Designing a minibinder against cysteine-rich CPCC from Methanolobus vulcani

A binder at this site on cysteine-rich CPCC from Methanolobus vulcani faced two kinds of chemistry. One part was helical, with greasy side chains set among arginines and a histidine. The other was made of strands and loops rich in acids and glycines. Nonpolar surface is generally favorable to bury, whereas charges and backbone groups need partners to replace the water they lose.

The target sequence was: MAGFLLSTYIKKYYVILLYFFLMEDFKQRRIKFNQYLENEKIKLPETTLDYTCPCCGFPTLNERGGYDICILCKWEDDGQDDINADEVLGGPNESFSLTEARDNFQKNLCYDGEKSRCHETPYIEIKNELIKLFYQLLDENAPRNEIIEKIDNCFREYHVILLEKIRKNKEKSN

The starting binder, 78 residues long, was: MKKWNYLEELEFLAELYSYYMDSYTAPYFGFKAWFLKDGKSGRDEKMPKHHSESMARKYNESLEEYERVKREIARVKG

Predicted structure:
């Protein structure tokens, strides 16, 4: 019993630590994925991921400034970028500047840091898998179509979980 | 990963676009907060006008897709 519990805690800690060690800083990450998008398409059945997110740098957006929510960091793309990253515009991103949100994502994989419920399992598992899959796309020898299918599966799984939470919340309010 | 048949995928999309429509209506109705980020209510604050105009566009886009999917469901069910 004690060995199993310790192994579980070590595995969880190691996974979190591994992601922190593997993550580049925001600027380097965004450059790599912008370069990838110059030559390649990430086409999913319902959308094409044409743009990197200004908060996390991963290619999670189909347009810029469309107020889409990044599946990874949950930043709502209000059009902010480097020029006005220190400004707090309010609205759906609350009191967070893009600069603060970038730092929060680097530390906690979400724009608003430790207070966000987007850390809940299984969201964190989906986010870790997506990050891995995006980095695998950068390998020129990777089986790109298979990786894109797995990315699409992560998007679908995320939305299934989200819709289930919404249904459960509606049932409680009634 | 479980594979869905065509109808199951359509029903998922209809629910997803319905959720998007609910999420994008907040700017039209005043103090309702954003529901987009975790499936729960956000803050009860007025949104800036430029955000409201973008959300109205996203609402209309989601409505178009919802109606497309609903028509296809009706066709498949016959």
């Amino acid at each position: 019993m004690a060995g199993f519990l310790l192994s579980t805690y070590i595995k969880k800690y190691y996974v979190i630590l591994l992601y922190f060690f593997l993550m580049e800083d925001f600027k380097q990450r965004r450059i790599k994925f912008n370069q990838y998008l110059e030559n390649e398409k990430i086409k999913l059945p319902e959308t094409t991921l044409d743009y990197t997110c200004p908060c996390c740098g991963f290619p999670t957006l189909n347009e810029r400034g469309g107020y889409d929510i990044c599946i990874l960091c949950k930043w709502e793309d209000d059009g902010q970028d480097d020029i006005n990253a220190d400004e707090v515009l309010g609205g759906p991103n609350e009191s967070f500047s893009l600069t603060e949100a970038r730092d929060n994502f680097q530390k906690n994989l979400c724009y608003d840091g430790e207070k966000s419920r987007c850390h809940e399992t299984p969201y964190i598992e989906i986010k870790n898998e997506l990050i891995k899959l995006f980095y695998q796309l950068l390998d020129e020898n990777a089986p790109r179509n298979e990786i894109i299918e797995k990315i699409d599966n992560c998007f679908r799984e995320y939305h299934v979980i989200l819709l289930e939470k919404i249904r459960k919340n509606k049932e409680k309010s009634n | 990963m479980k594979k869905w048949n065509y109808l199951e995928e359509l029903e998922f999309l209809a629910e997803l676009y319905s959720y998007y429509m609910d999420s994008y209506t907040a700017p039209y109705f005043g103090f309702k907060a954003w529901f987009l980020k975790d499936g729960k209510s956000g803050r009860d604050e007025k949104m800036p006008k430029h955000h409201s105009e973008s959300m109205a566009r996203k609402y209309n886009e989601s409505l178009e897709e919802y109606e497309r999917v609903k028509r296809e469901i009706a066709r498949v069910k016959g």

All structures and outcomes here reflect a computational view of the interface, not a laboratory measurement. Each variant was made from the best design so far, called the template, and compared with it. The first template was the starting binder, which could not be placed on the target with confidence.

Changing L to F at position 36 rendered the binder neither more nor less potent in the prediction. The new ring, in the binder's first helix, found no consistent partner on the target, and the leucine stayed.

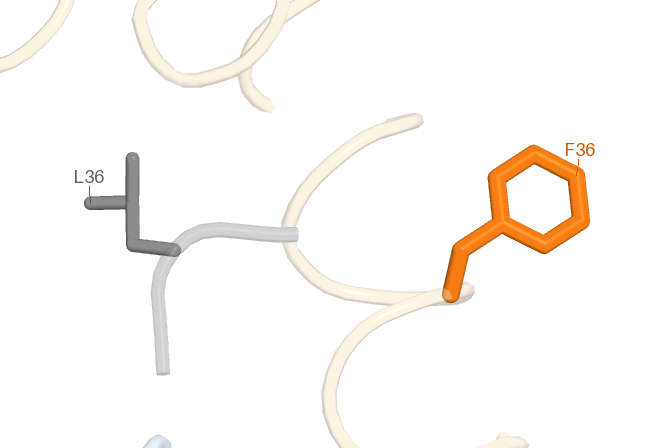
L to F at position 36, with the old binder overlaid on the new pose and no target residue near enough to draw; close-ups show old side chains in gray, new ones in orange and target residues in blue. The close-ups each come from a single predicted structure, whose polar contacts are dashed; the text follows the consensus of the predictions, so the two can differ.

The variant with H to S at position 50 outperformed the template in predicted binding. The binder could now be placed, although this serine in its second helix only grazed target Y67. So faint a contact hardly explained the gain; perhaps the bulkier histidine had hindered a close approach. This variant became the template.

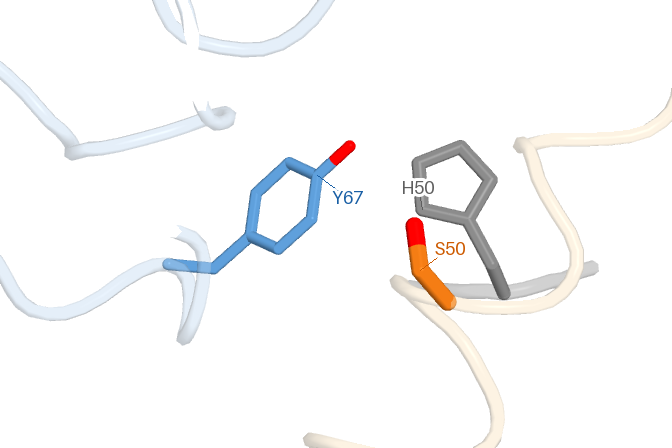
H to S at position 50 beside target Y67, with the old binder overlaid on the new pose.

With W to F at position 4, the binder was expected to bind about as strongly. The tryptophan, in a loop, had rested against target R156 and V160, and the smaller ring kept only R156. As the pose shifted, binder M1 reached target V160 and binder W34 met target P92, possibly compensating. The template kept W4.

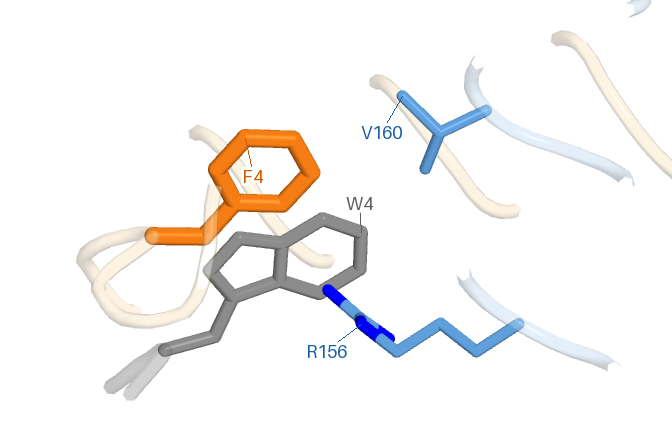
W to F at position 4, with target R156 and V160.

The predicted effect of F to V at position 31 was neutral. This first-helix phenylalanine had lain against target E76 and P92, while valine made no lasting contact and the pose moved. The ring's packing therefore seemed dispensable in this template, though the mutation was not adopted.

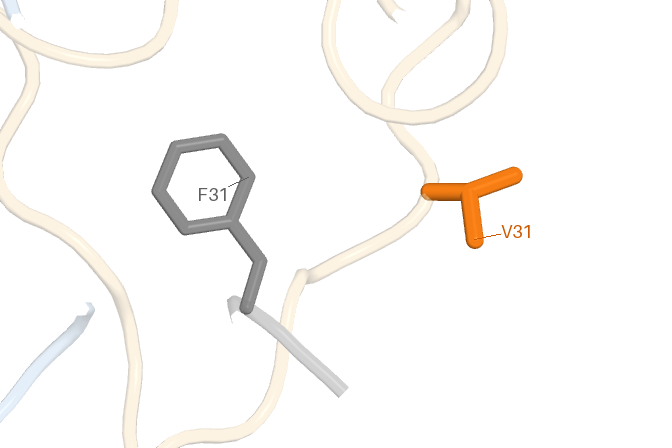
F to V at position 31, with the old binder overlaid on the new pose.

Changing F to Y at position 29 left predicted potency about the same. Neither ring engaged the target consistently from this first-helix position, so the added hydroxyl apparently had nothing to offer. F29 stayed.

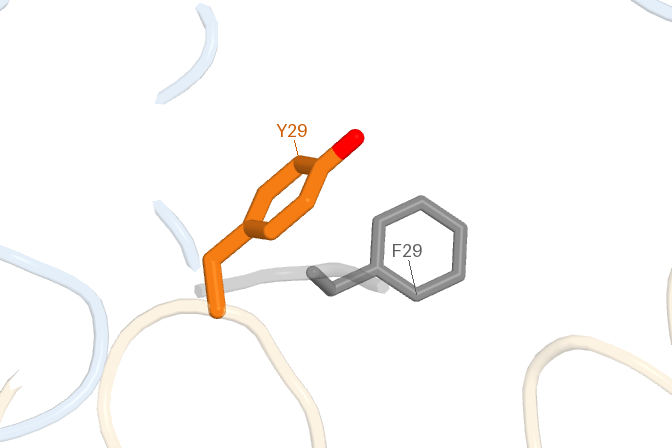
F to Y at position 29, with the old binder overlaid on the new pose.

The variant with F to A at position 12 fell far below the template in predicted binding. From the first helix, the phenylalanine had covered target H159, V160 and L163; with alanine, the binder could no longer be placed reliably. A methyl group was probably too small to bury this largely nonpolar patch. F12 was retained.

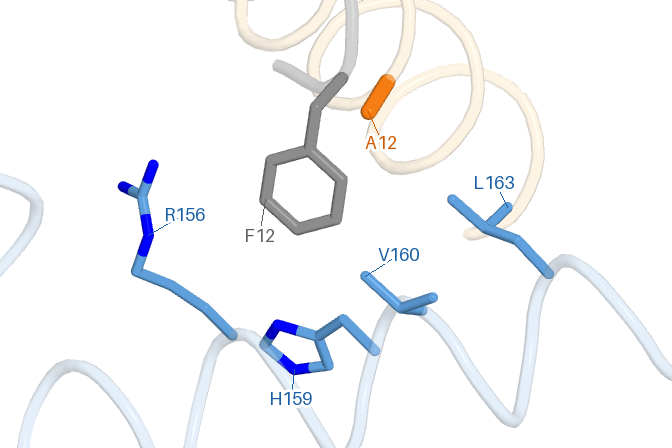
F to A at position 12, with target R156, H159, V160 and L163.

With Y to F at position 20, the binder was predicted to hold on about as well. Removing the hydroxyl from this first-helix residue traded a hydrogen bond to target H159 for packing against it. The pose shifted, bringing binder W34 onto target P92, while binder F35 met target E94 and formed a backbone-to-backbone hydrogen bond with target G91. These gains may have offset the loss. The template was unchanged.

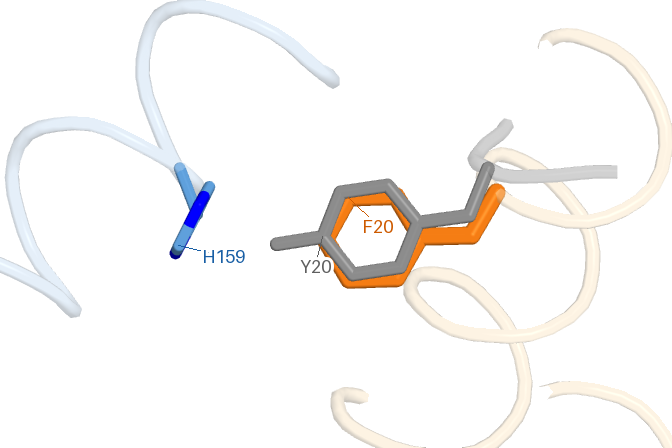
Y to F at position 20, with target H159.

The effect of K to H at position 58 on modelled binding was negative. This second-helix lysine had formed salt bridges with target E63 and D68 and leaned on G66. With histidine, no reliable placement emerged. Being shorter and mostly uncharged at neutral pH, histidine presumably could not pair with those acids as lysine had. K58 stayed.

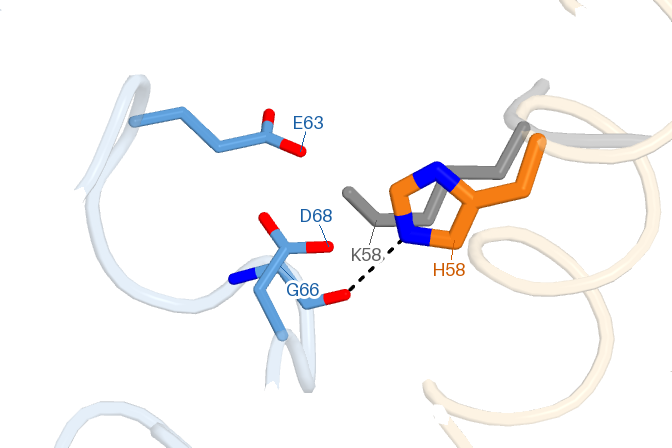
K to H at position 58, with target E63, G66 and D68.

Changing L to A at position 16 rendered the binder less potent in the prediction. The leucine, a helical turn from binder F12, had pressed against target H159, and without it the binder's placement became uncertain. The target's helical patch again appeared to need nonpolar bulk, and the leucine was kept.

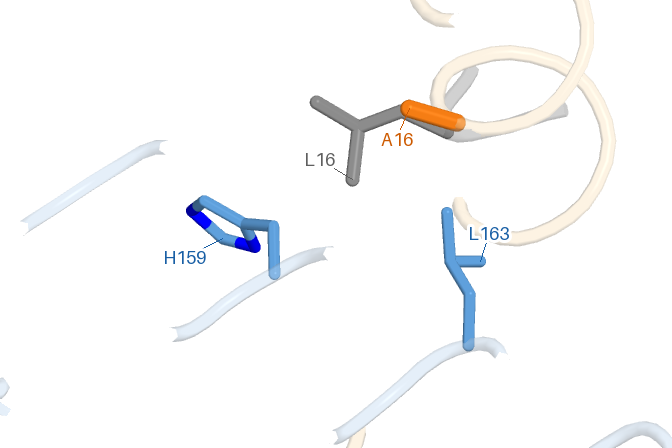
L to A at position 16, with target H159 and L163.

The variant with P to R at position 27 far outperformed the template in computed binding. Proline had made no stable contact, whereas arginine formed a salt bridge with target E76 and a hydrogen bond to the backbone of target Y67. In the shifted pose, binder K32 also paired with target E76, binder W34 met target P92, and the backbones of binder F35 and target G91 formed a hydrogen bond. Arginine's reach and charge likely suited this acidic region, and removing proline may also have steadied the first helix; this one mutation could not separate the two effects. It was carried forward.

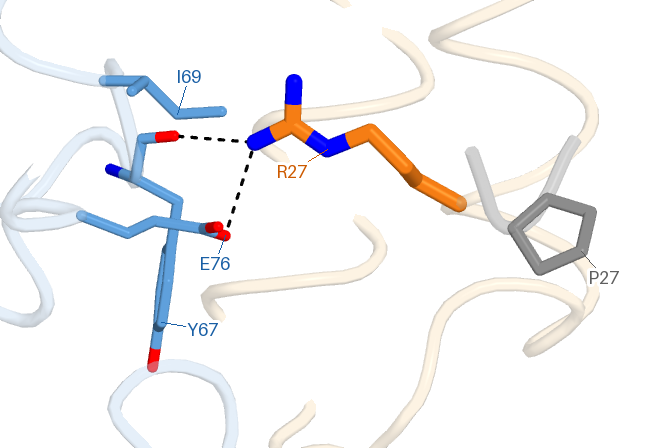
P to R at position 27, with target Y67, I69 and E76 and the old binder overlaid on the new pose.

With R to W at position 68, the binder was expected to bind about as strongly. The second-helix arginine had only brushed target E46, and tryptophan found no regular partner, so little seemed to be at stake. The arginine stayed.

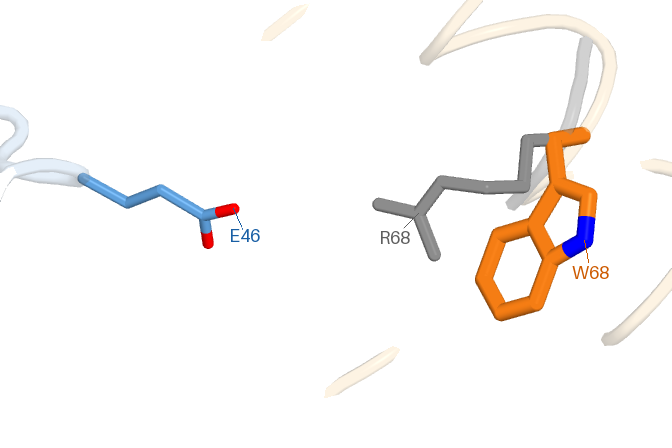
R to W at position 68, with target E46.

The predicted effect of G to K at position 30 was positive. Neither residue touched the target consistently. Elsewhere, binder R27 gained packing against target I69, and binder F31 against target G91 and P92, while the recently gained contacts of binder K32, W34 and F35 disappeared. This exchange did not clearly explain the improvement. Lysine favors a helix more than glycine does and may have firmed up the first helix, or its charge may have suited the acidic region. This variant became the template.

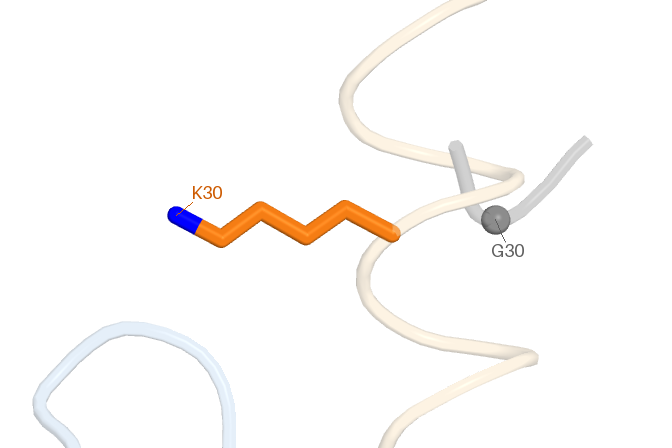
G to K at position 30, with no target residue near enough to draw.

Changing P to A at position 48 made the binder no more or less potent in the prediction. Neither residue held a target contact from this second-helix position. Binder R43 gained a salt bridge with target E87, and binder H51 a hydrogen bond to target E76. Meanwhile binder D44 left target L89, and binder S50 lost a hydrogen bond it had by then formed to target Y67. The changes may have balanced out, and P48 stayed.

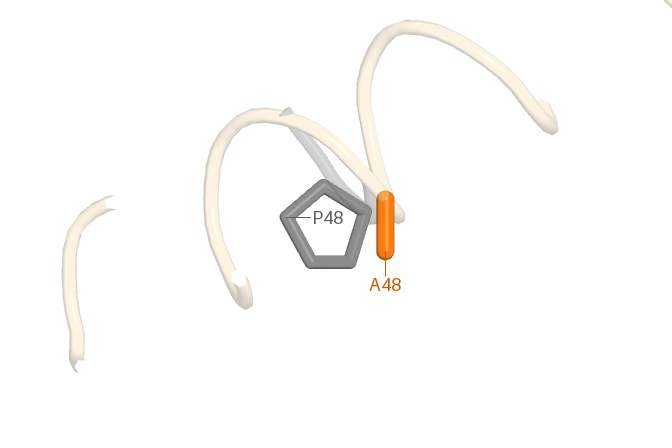
P to A at position 48, with no target residue near enough to draw.

The variant with M to D at position 47 underperformed the template in predicted binding. The second-helix methionine had nestled against target Y67, D78 and L89, and aspartate kept none of this. A short, negative side chain probably suited neither the nonpolar surfaces nor the neighboring acid. Binder R43 gained contacts with target G65, and binder H51 a hydrogen bond to target E76. Binder D44 and S50 lost the same contacts as in the preceding neutral variant, which pointed to position 47 itself as the cause. M47 was retained.

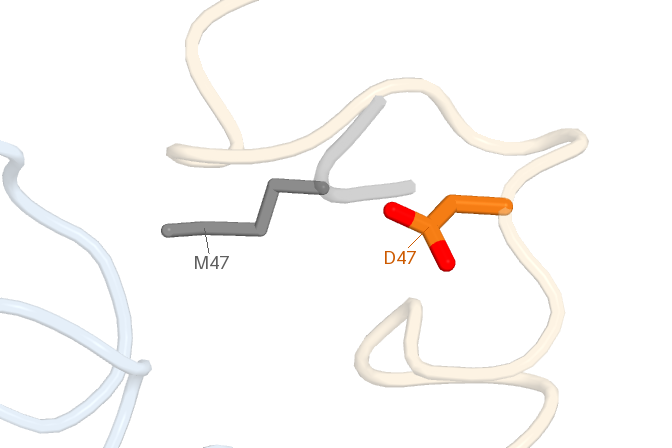
M to D at position 47, with the old binder overlaid on the new pose.

With F to Y at position 12, the binder was modelled as binding about equally well. Tyrosine still covered target H159, V160 and L163 and also reached R156, while binder Y20 lost its packing against target H159. Taken with the alanine variant, this suggested that a large ring mattered here and a hydroxyl was merely tolerated. The template kept F12.

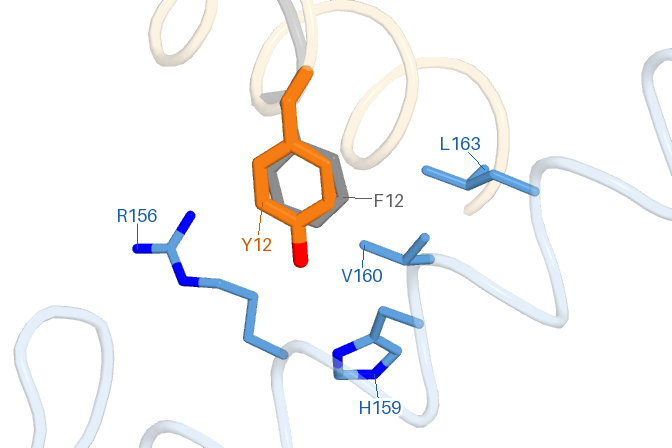
F to Y at position 12, with target R156, H159, V160 and L163.

The computed effect of S to A at position 54 was neutral. This second-helix serine had skimmed target G65, G66 and Y67, and alanine settled against Y67. Target E46 lost both a hydrogen bond from binder Y17 and the nearby like charge of binder E65, changes that may have cancelled. The mutation was not kept.

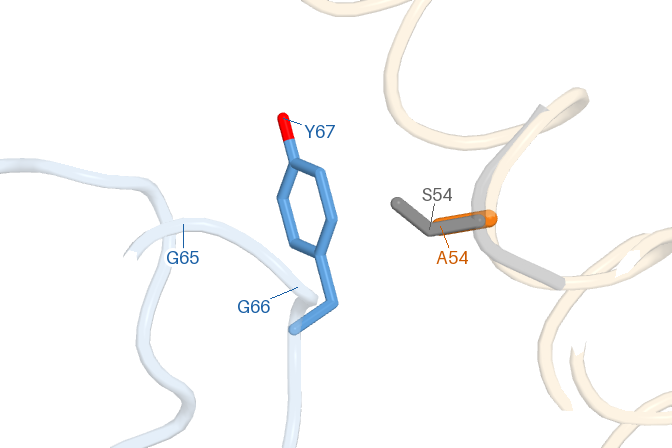
S to A at position 54, with target G65, G66 and Y67.

Changing R to A at position 57 lowered the binder's predicted potency. The second-helix arginine had formed a salt bridge with target E63, and alanine made no lasting contact. New hydrogen bonds from binder H51 to target E76 and from binder S54 to the backbone of target G66 evidently did not compensate. Binder Y20 also lost its packing against target H159, but that had been tolerated with tyrosine at position 12, so the missing charge pair was the likelier cause. R57 stayed.

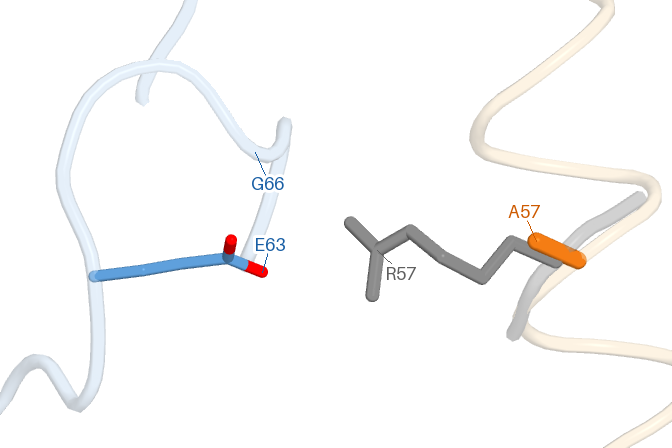
R to A at position 57, with target E63 and G66.

The variant with K to M at position 70 roughly matched the template in predicted binding. Neither side chain engaged the target steadily from the second helix, and binder E15 lost its packing against target R167 at no evident cost. The template was unchanged.

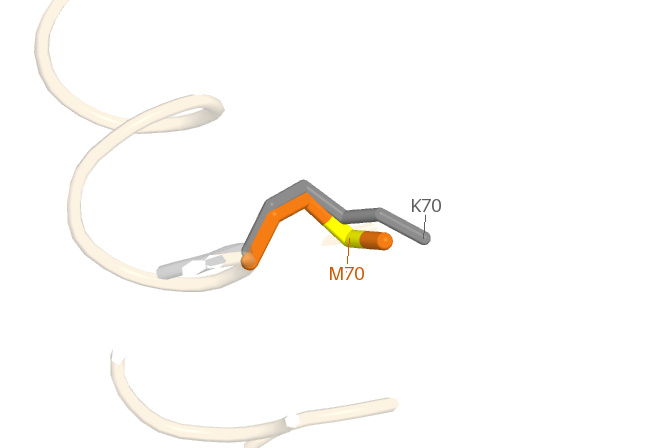
K to M at position 70, with no target residue near enough to draw.

The best design overall carried H to S at position 50, P to R at position 27 and G to K at position 30. It was predicted to bind far better than the starting binder, with a confidently modelled interface.

Its sequence was: MKKWNYLEELEFLAELYSYYMDSYTARYFKFKAWFLKDGKSGRDEKMPKSHSESMARKYNESLEEYERVKREIARVKG

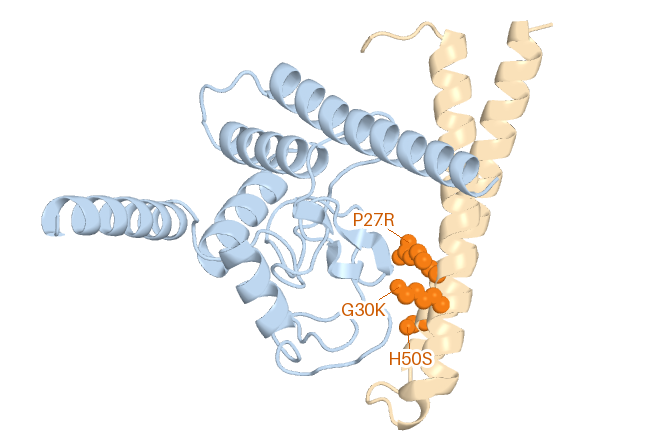
The whole final complex, with the target in pale blue, the binder in pale orange and side chains that differ from the start as orange spheres.

Against the target's helical patch of H159, V160 and L163, the predictions favored nonpolar bulk: an aromatic ring at binder position 12, either F or Y, and leucine at 16. In the final model, binder Y19 extended this packing to target L162 and I166, and binder E15 paired with target R167, though neither position was tested.

Against the strands and loops, the predictions favored long, positive binder side chains: R27 for target E76 and the Y67 backbone, R57 for target E63, and K58 for target E63 and D68. They also favored methionine at binder position 47, against target Y67 and L89, a small serine at 50, and lysine over glycine at 30 despite its lack of steady contact.

The choices to avoid, by these predictions, were alanine at binder position 12, 16 or 57, histidine at 50 or 58, aspartate at 47 and proline at 27. The mutations tried at binder positions 4, 20, 29, 31, 36, 48, 54, 68 and 70 made little predicted difference, even where they gained or lost a contact.